# Substitutions in a helical minibinder against a Variovorax DUF5329 protein

The site on this DUF5329 domain-containing protein from Variovorax posed a problem of mixed chemistry. Acidic and basic side chains lay among aromatic rings and loop backbone, so a binder had to cover nonpolar surface while accommodating polar groups. All structures and outcomes were computed, and none was tested experimentally.

Target sequence: MASFRFLRAALLTLLLGASAVLAQATPSDAEDKLIDTLIQRVSKMSAMVFLRNGNEYNAADAAKHMQAKYDYFKKELATAEDFIERCASRSEMTGQAYKVKLNNGAVRDANEFLNSELRALRQQGKKSSG

Starting 68-residue minibinder: MSLEEFKIEFIEFLDDYKDMLFEFYYEYKNSGNKRRKIELFIYFNKKFQKYFKRFMKRIFRIFKRAVR

Folding the sequences together gives this model.
Amino acid sequence: MASFRFLRAALLTLLLGASAVLAQATPSDAEDKLIDTLIQRVSKMSAMVFLRNGNEYNAADAAKHMQAKYDYFKKELATAEDFIERCASRSEMTGQAYKVKLNNGAVRDANEFLNSELRALRQQGKKSSG
Amino acid sequence: MSLEEFKIEFIEFLDDYKDMLFEFYYEYKNSGNKRRKIELFIYFNKKFQKYFKRFMKRIFRIFKRAVR
């Protein structure tokens, strides 16, 4: 009885490893730096509260979670937009969207907030290139 | 049943499972309580069974269409 459940889990671990080999879309150095910059900005937003699965997290914990999820999925991501969608938008276990409570108390989707930050970062880059 | 249709569904199932596995691993790693770790493992297995059942239903529908 217990061995059947363990065998099933072991088989799925092997299949998951094979799936990881099939997904090859690592971000460019420029996109990787952009993602790192975005995570670093989140870590500095000490006045904001991050909401995940009904719990509140400070900026440092939110950035730690974002970094861990980025590290896990990195080889499947091409762009910072992909990172936000896959890593910073929702819990796939609960189906709940990640939220952020701003300094003024307003609650927004983390997806919308981070895309706004990313647009600002990309606009900054366009101006410097030309 | 087309081999390509099965392959697509299987890859989609593995992607969904990979996402769920991250959530389990992260909570497991950050749990300081052995009892909590066991509870997380039981919860993960229940979620897996749900997703696997859904995957099998999709495979069965593909097979049913191919056979007529």

Each trial made substitutions in the reference, the best binder so far, and was compared with it.

## Trial 1: tyrosine 43 to glutamine, lysine 47 to arginine

On the binder's second helix, Tyr43 lay against target Met93, and Lys47 hydrogen-bonded to that residue's backbone. Grafting both substitutions onto the starting design improved its predicted grip, and they were kept. The pose shifted, both new residues touched Met93, and Arg47 bonded to the backbones of target Glu92 and Met93. Arginine's extra donors may have suited this loop, but neither substitution was isolated.

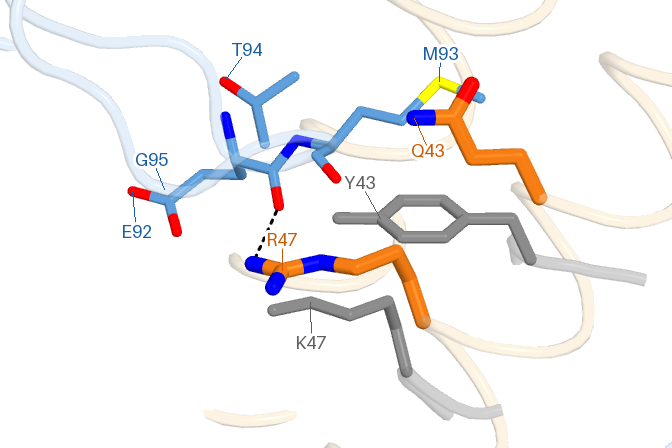
Tyrosine 43 to glutamine and lysine 47 to arginine, with old side chains gray, new ones orange, and target residues, including Glu92 and Met93, blue. Throughout, dashed lines are the polar contacts of just the one model drawn; the description keeps to bonds found in a majority of the models.

## Trial 2: glutamate 23 to tryptophan

Glu23, on the binder's first helix, formed a salt bridge with target Lys69, hydrogen-bonded to Tyr98 and touched Ser91 and Met93. Predicted affinity fell sharply, and the reference stood. The variant could not be placed reliably, probably because a bulky, neutral ring could not replace the carboxylate's interactions.

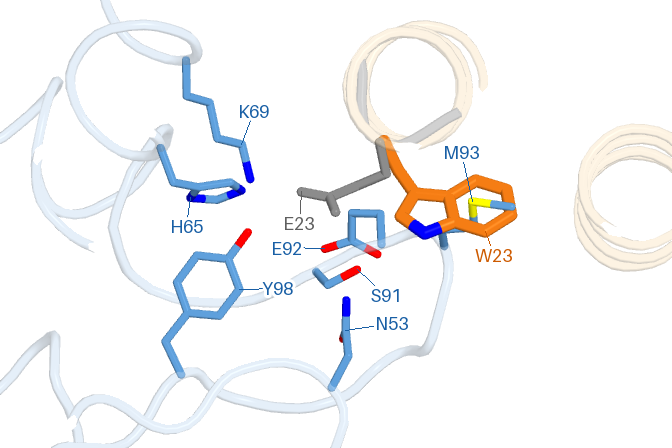
Glutamate 23 to tryptophan, overlaid on the reference pose beside target Lys69 and Tyr98.

## Trial 3: tyrosine 17 to arginine, methionine 20 to isoleucine

On the first helix, binder Tyr17 had no stable partner, while Met20 touched target Glu92. With these substitutions, the binder was predicted to grip about equally well, and neither was kept. Although the pose moved, Arg17 found no lasting contact and Ile20 still met Glu92.

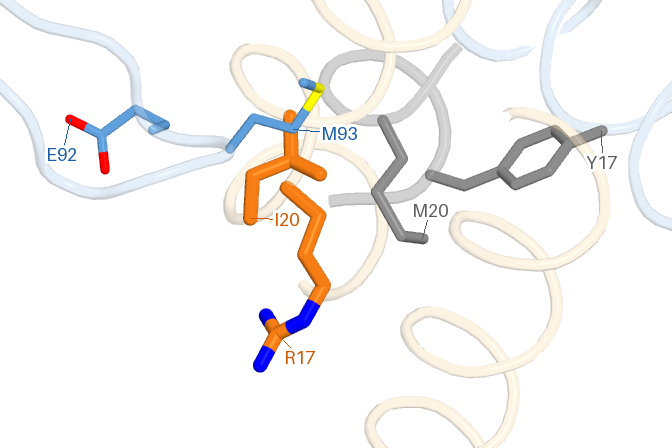
Tyrosine 17 to arginine and methionine 20 to isoleucine near target Glu92 and Met93, with the old binder overlaid on the new pose.

## Trial 4: phenylalanine 10 to leucine, phenylalanine 22 to tyrosine

Along the first helix, binder Phe10 touched target Thr13, Leu14 and Gly17, and binder Phe22 lay against target His65, Ala68, Lys69 and Tyr72. Introducing the pair left the modelled grip essentially unchanged, so the reference remained. In a shifted pose, Leu10 lost steady contact, while Tyr22 touched Tyr72 and hydrogen-bonded to the Ala68 backbone. Gains and losses may have cancelled.

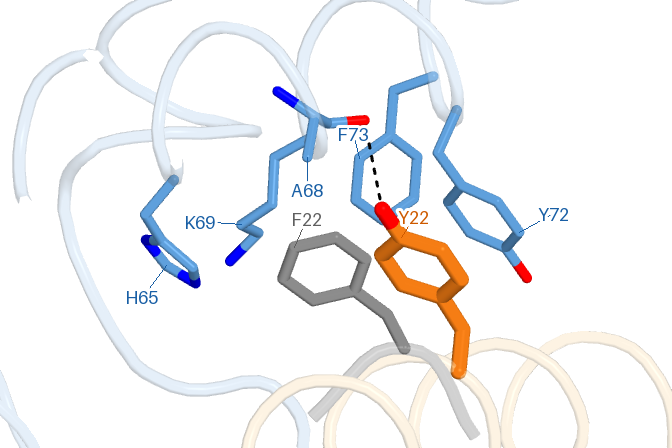
Phenylalanine 22 to tyrosine beside target Ala68 and Tyr72.

## Trial 5: glutamate 23 to histidine, phenylalanine 24 to valine

Binder Glu23 bonded to target Lys69 and Tyr98, whereas its neighbour Phe24 only grazed target Met93. Computed affinity dropped steeply, and the pair was discarded. No dependable pose emerged. Losing the negative charge was a plausible cause, although valine may have contributed.

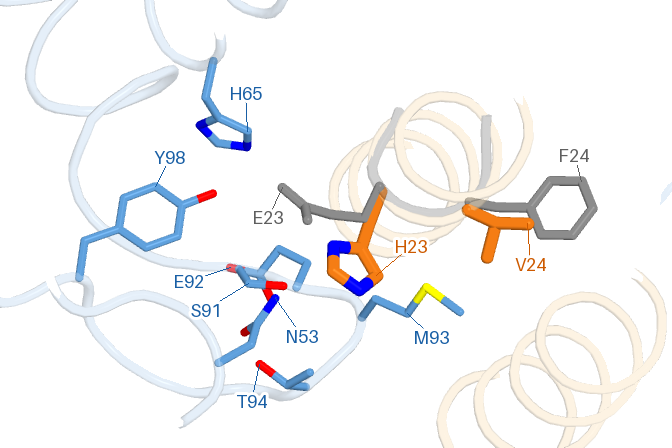
Glutamate 23 to histidine and phenylalanine 24 to valine, overlaid on the reference pose near target Met93 and Tyr98.

## Trial 6: tyrosine 17 to lysine, arginine 47 to lysine

Binder Tyr17 lacked a steady contact, and Arg47 bonded to the backbones of target Glu92 and Met93. With both lysines, the expected grip was about the same, and the reference was retained. The pose shifted, Lys17 stayed unpartnered, and Lys47 held only Met93. This cautioned against crediting the first trial's gain to arginine alone.

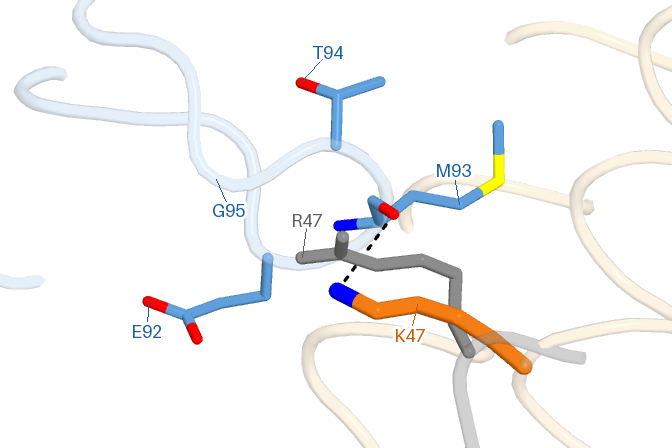
Arginine 47 to lysine beside target Glu92 and Met93.

## Trial 7: aspartate 19 to glutamine, phenylalanine 22 to tyrosine

Binder Asp19, on the first helix, paired with target Arg86 and touched Glu92, while binder Phe22 covered the helix bearing target Tyr72. Making both substitutions loosened the predicted grip, and they were dropped. The pose became uncertain. Because Tyr22 had been tolerated in trial 4, suspicion fell on the lost aspartate charge.

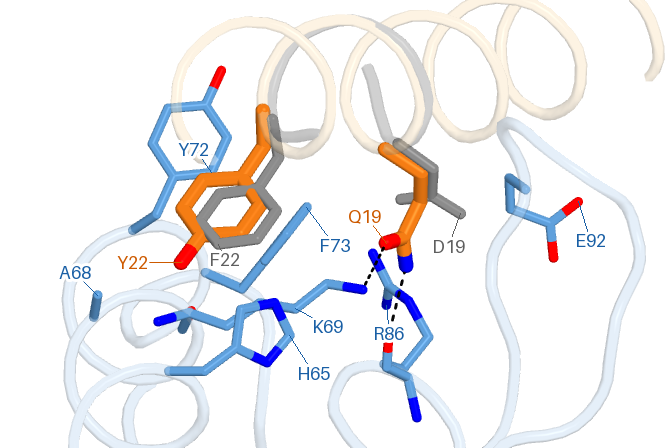
Aspartate 19 to glutamine and phenylalanine 22 to tyrosine near target Tyr72 and Arg86.

## Trial 8: glutamate 23 to tryptophan, glutamine 43 to isoleucine

Binder Glu23 engaged target Lys69 and Tyr98, and binder Gln43 rested on target Met93. Predicted affinity was far lower, so the reference stayed. No reliable placement was found. Tryptophan alone had already caused a large loss, which isoleucine did not rescue.

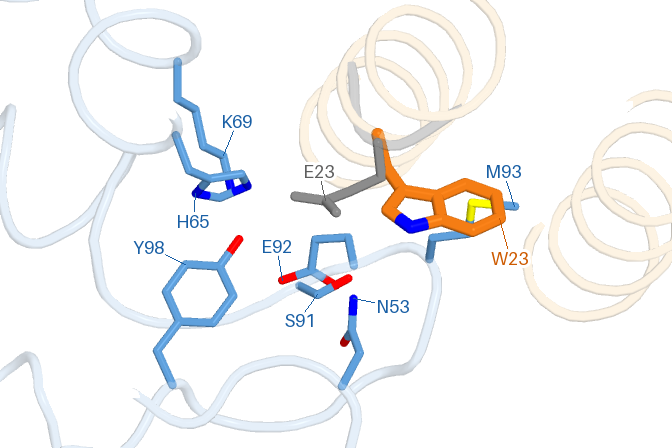
Glutamate 23 to tryptophan, overlaid on the reference pose near target Lys69, Met93 and Tyr98.

## Trial 9: lysine 18 to arginine

Binder Lys18, on the first helix, made a salt bridge with target Glu76 and a backbone hydrogen bond to Tyr72. With arginine, the binder gripped better in the prediction and became the reference. Arg18 kept the bridge and leaned on target Phe73, while binder Asp19 gained bonds to target Lys69 and the Glu92 backbone. The broad guanidinium group probably combined charge pairing with aromatic packing, despite the like charge of target Arg86 nearby.

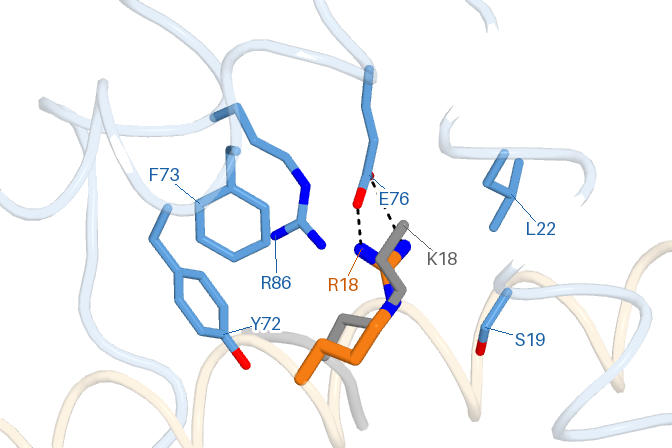
Lysine 18 to arginine beside target Tyr72, Phe73 and Glu76.

## Trial 10: aspartate 19 to threonine, arginine 61 to glutamate

Binder Asp19 now bridged target Lys69 and Arg86, while Arg61, on the binder's second helix, had no stable partner. Grafting in the pair weakened the computed grip, and it was not kept. Thr19 touched target Phe73 and Glu92, and Glu61 remained unengaged. The missing salt bridges seemed the likelier cause.

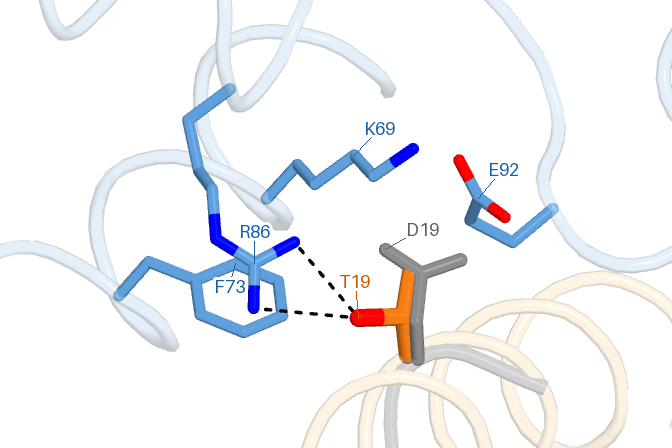
Aspartate 19 to threonine near target Lys69 and Arg86, with the old binder overlaid on the new pose.

## Trial 11: phenylalanine 10 to leucine, leucine 21 to valine

Binder Phe10 now lay against target Leu14 and Ala18, and binder Leu21, on the same helix, brushed target Tyr72. Modelled affinity went down, and the reference held. Leu10 lost steady contact, while Val21 still brushed Tyr72. Reduced packing may have mattered, but Leu10 had been tolerated in trial 4, leaving the cause unresolved.

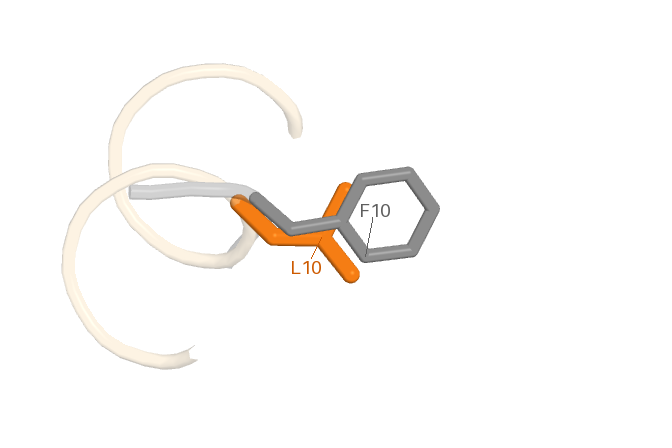
Phenylalanine 10 to leucine, with the old binder overlaid on the new pose and no target residue close enough to draw.

## Trial 12: methionine 20 to leucine

Binder Met20 rested against target Glu92. With leucine, the predicted grip was worse, so methionine stayed. Leu20 additionally touched target Met93, but binder Asp19 lost its bonds to target Lys69 and the Glu92 backbone. Since isoleucine had been tolerated in trial 3, leucine's particular shape may have disturbed this network.

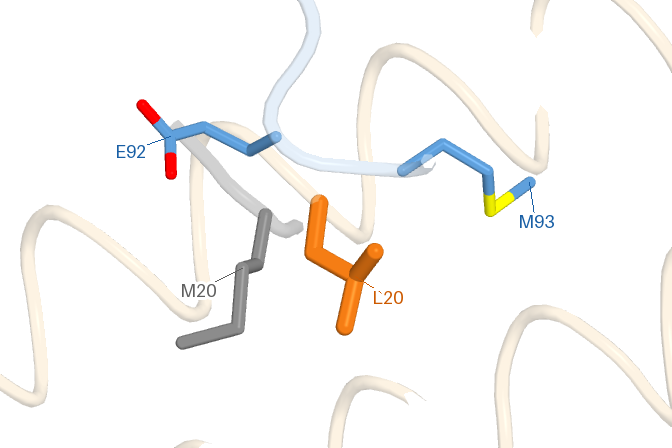
Methionine 20 to leucine beside target Glu92 and Met93.

## Trial 13: aspartate 16 to tryptophan, glutamate 23 to valine

Binder Asp16, on the first helix, sat near the like-charged target Glu92, and binder Glu23 bonded to target His65, Lys69 and Tyr98. Introducing both substitutions greatly loosened the expected grip, and they were rejected. No trustworthy pose resulted. Valine could make none of those side-chain bonds, a likely though unisolated cause.

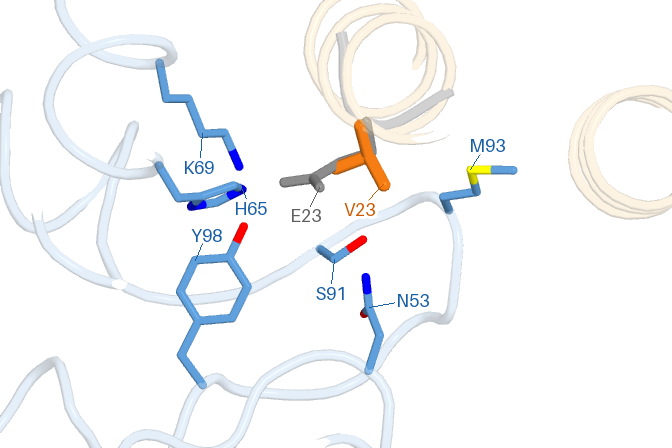
Glutamate 23 to valine, overlaid on the reference pose beside target His65, Lys69 and Tyr98.

## Trial 14: aspartate 15 to leucine, glutamate 23 to leucine

On the first helix, binder Asp15 and Glu23 formed salt bridges with target Arg86 and Lys69, respectively. Predicted affinity declined severely, and neither substitution was retained. The binder could not be positioned with confidence, plausibly because both basic residues had lost an acidic partner.

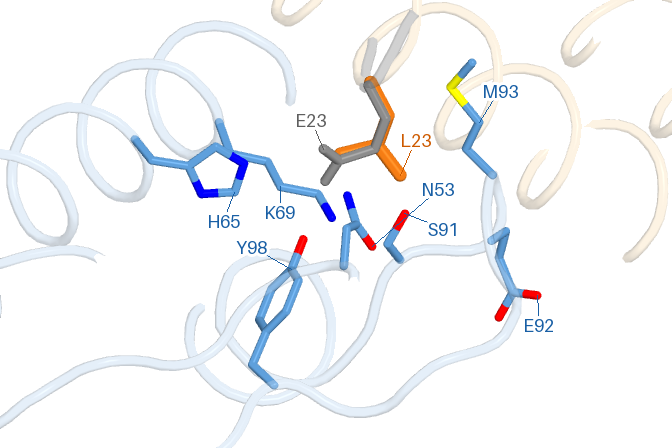
Glutamate 23 to leucine, overlaid on the reference pose beside target Lys69 and Tyr98.

## Trial 15: aspartate 19 to serine, phenylalanine 22 to tyrosine

Binder Asp19 paired with target Lys69 and Arg86, and binder Phe22 lay over target Ala68 and Tyr72. With serine and tyrosine, the modelled grip was far worse, and the reference stood. The pose was unresolved. Short, neutral serine probably could not replace aspartate, although tyrosine's share was unknown.

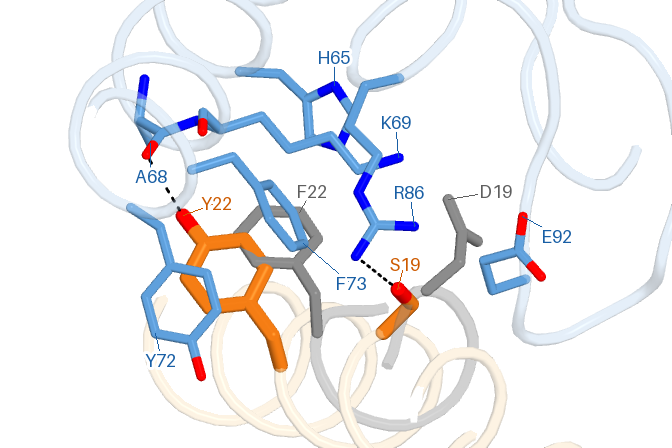
Aspartate 19 to serine and phenylalanine 22 to tyrosine near target Lys69, Tyr72 and Arg86.

## Trial 16: aspartate 16 to isoleucine, phenylalanine 55 to tyrosine

Binder Asp16 lay close to target Glu92, and Phe55, on the binder's second helix, made no lasting contact. Grafting on the pair improved the predicted grip, giving a new reference. Ile16 settled against Glu92, Tyr55 touched target Thr13, and binder Glu23 gained a hydrogen bond to target Asn53. Relief of charge repulsion, added packing or both may have helped.

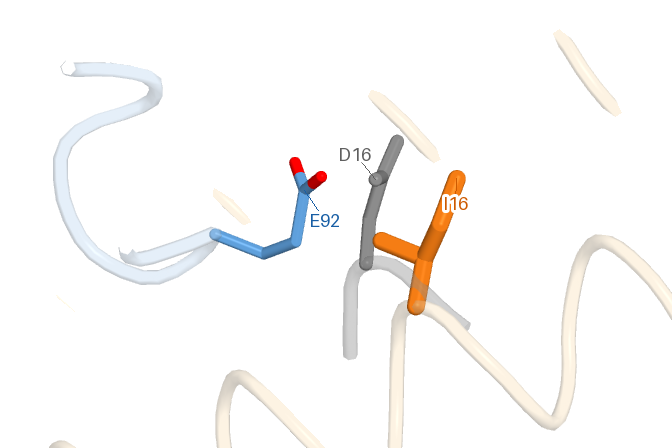
Aspartate 16 to isoleucine beside target Glu92.

## Trial 17: aspartate 19 to threonine

In this reference, binder Asp19 paired with target Lys69 and bonded to the Glu92 backbone. Computed affinity decreased, and aspartate was kept. Thr19 touched target Phe73 and Glu92 and hydrogen-bonded to Arg86. Made alone, this substitution suggested that neutral contacts could not make up for the carboxylate.

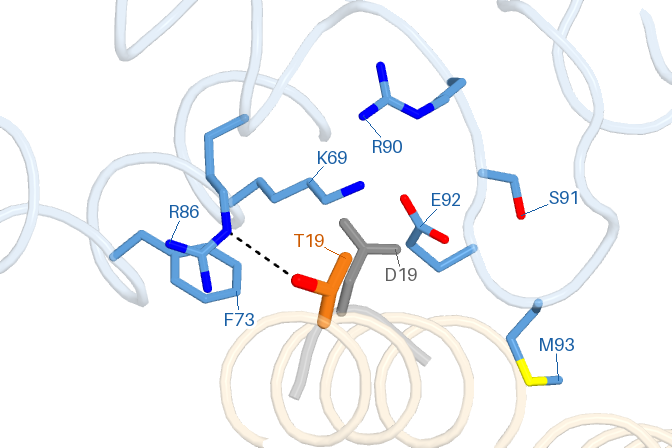
Aspartate 19 to threonine among target Lys69, Phe73, Arg86 and Glu92.

## Trial 18: arginine 47 to leucine

Binder Arg47 bonded to the backbone of target Glu92 and touched Met93. With leucine, the binder was expected to grip less well, so arginine remained. Leu47 preserved only the Met93 packing. Together with the tolerance of lysine in trial 6, this suggested a preference for a long, basic hydrogen-bond donor.

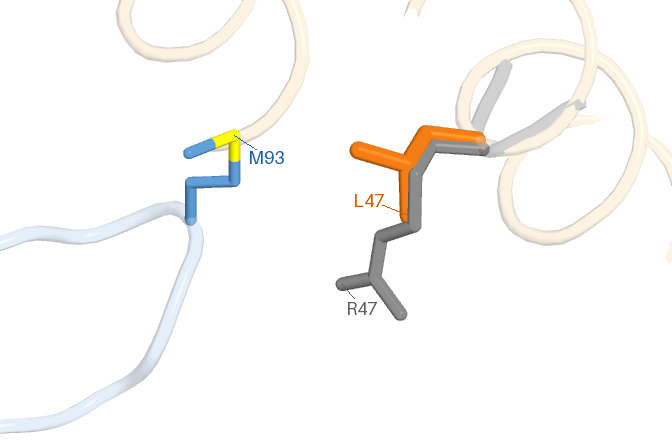
Arginine 47 to leucine beside target Met93, with the old binder overlaid on the new pose.

## Trial 19: glutamate 27 to aspartate, tyrosine 51 to leucine

Binder Glu27, on the first helix, paired with target Arg52, while binder Tyr51, on the second, no longer had a steady contact. Adding both substitutions tightened the predicted grip, and they were kept. Asp27 retained the bridge and hydrogen-bonded to target Asn53, and binder Glu23 also paired with Arg52. The shorter acid may have fitted better, though Leu51, itself without a stable partner, could have acted indirectly.

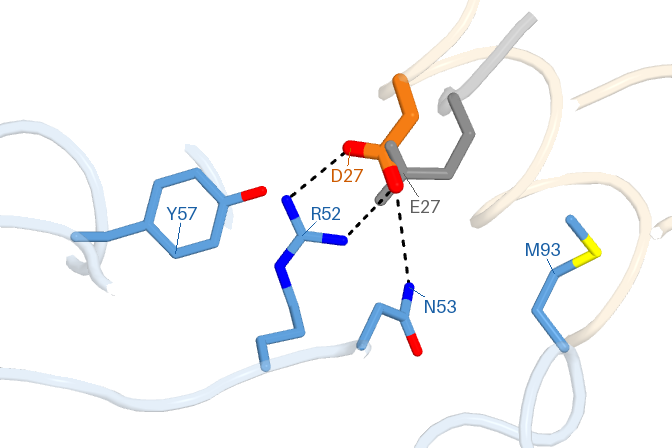
Glutamate 27 to aspartate beside target Arg52 and Asn53.

## The resulting design

The best design overall came from trial 19 and was predicted to bind far better than the start, with a confidently modelled interface. It carried Ile16, Arg18, Asp27, Gln43, Arg47, Leu51 and Tyr55.

Final sequence: MSLEEFKIEFIEFLDIYRDMLFEFYYDYKNSGNKRRKIELFIQFNKRFQKLFKRYMKRIFRIFKRAVR

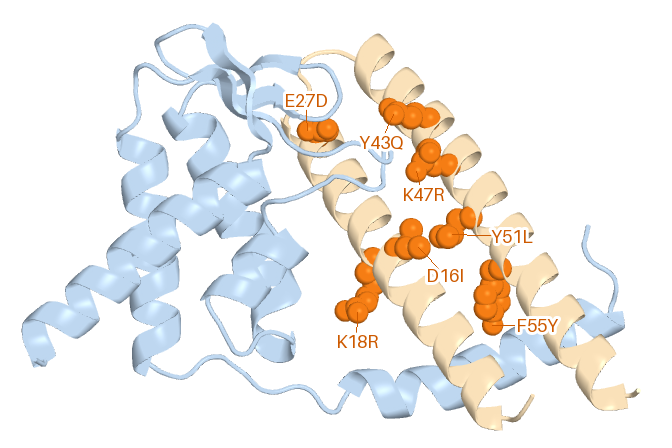
The final complex, with the target pale blue, the binder pale orange and side chains differing from the start as orange spheres.

## What the target wanted from a binder

The predictions favored acids along the binder's first helix. Foremost was Glu23, which engaged target Arg52, Asn53, His65, Lys69 and Tyr98, and every variant lacking it fared far worse. Binder Asp19, paired with target Lys69, was also never replaced without loss. Binder Asp15 and Asp27 added bridges to target Arg86 and Arg52.

Around these acids, the predictions favored arginine at binder position 18, against target Phe73 and Glu76, and a long, basic donor at 47 for the target's loop backbone. Packing came from the binder's aromatic Phe10, Phe22 and Tyr26, and from nonpolar Ile16 and Met20 against target Glu92. The changes to avoid were neutral replacements at binder positions 19 and 23, and leucine at 20 or 47.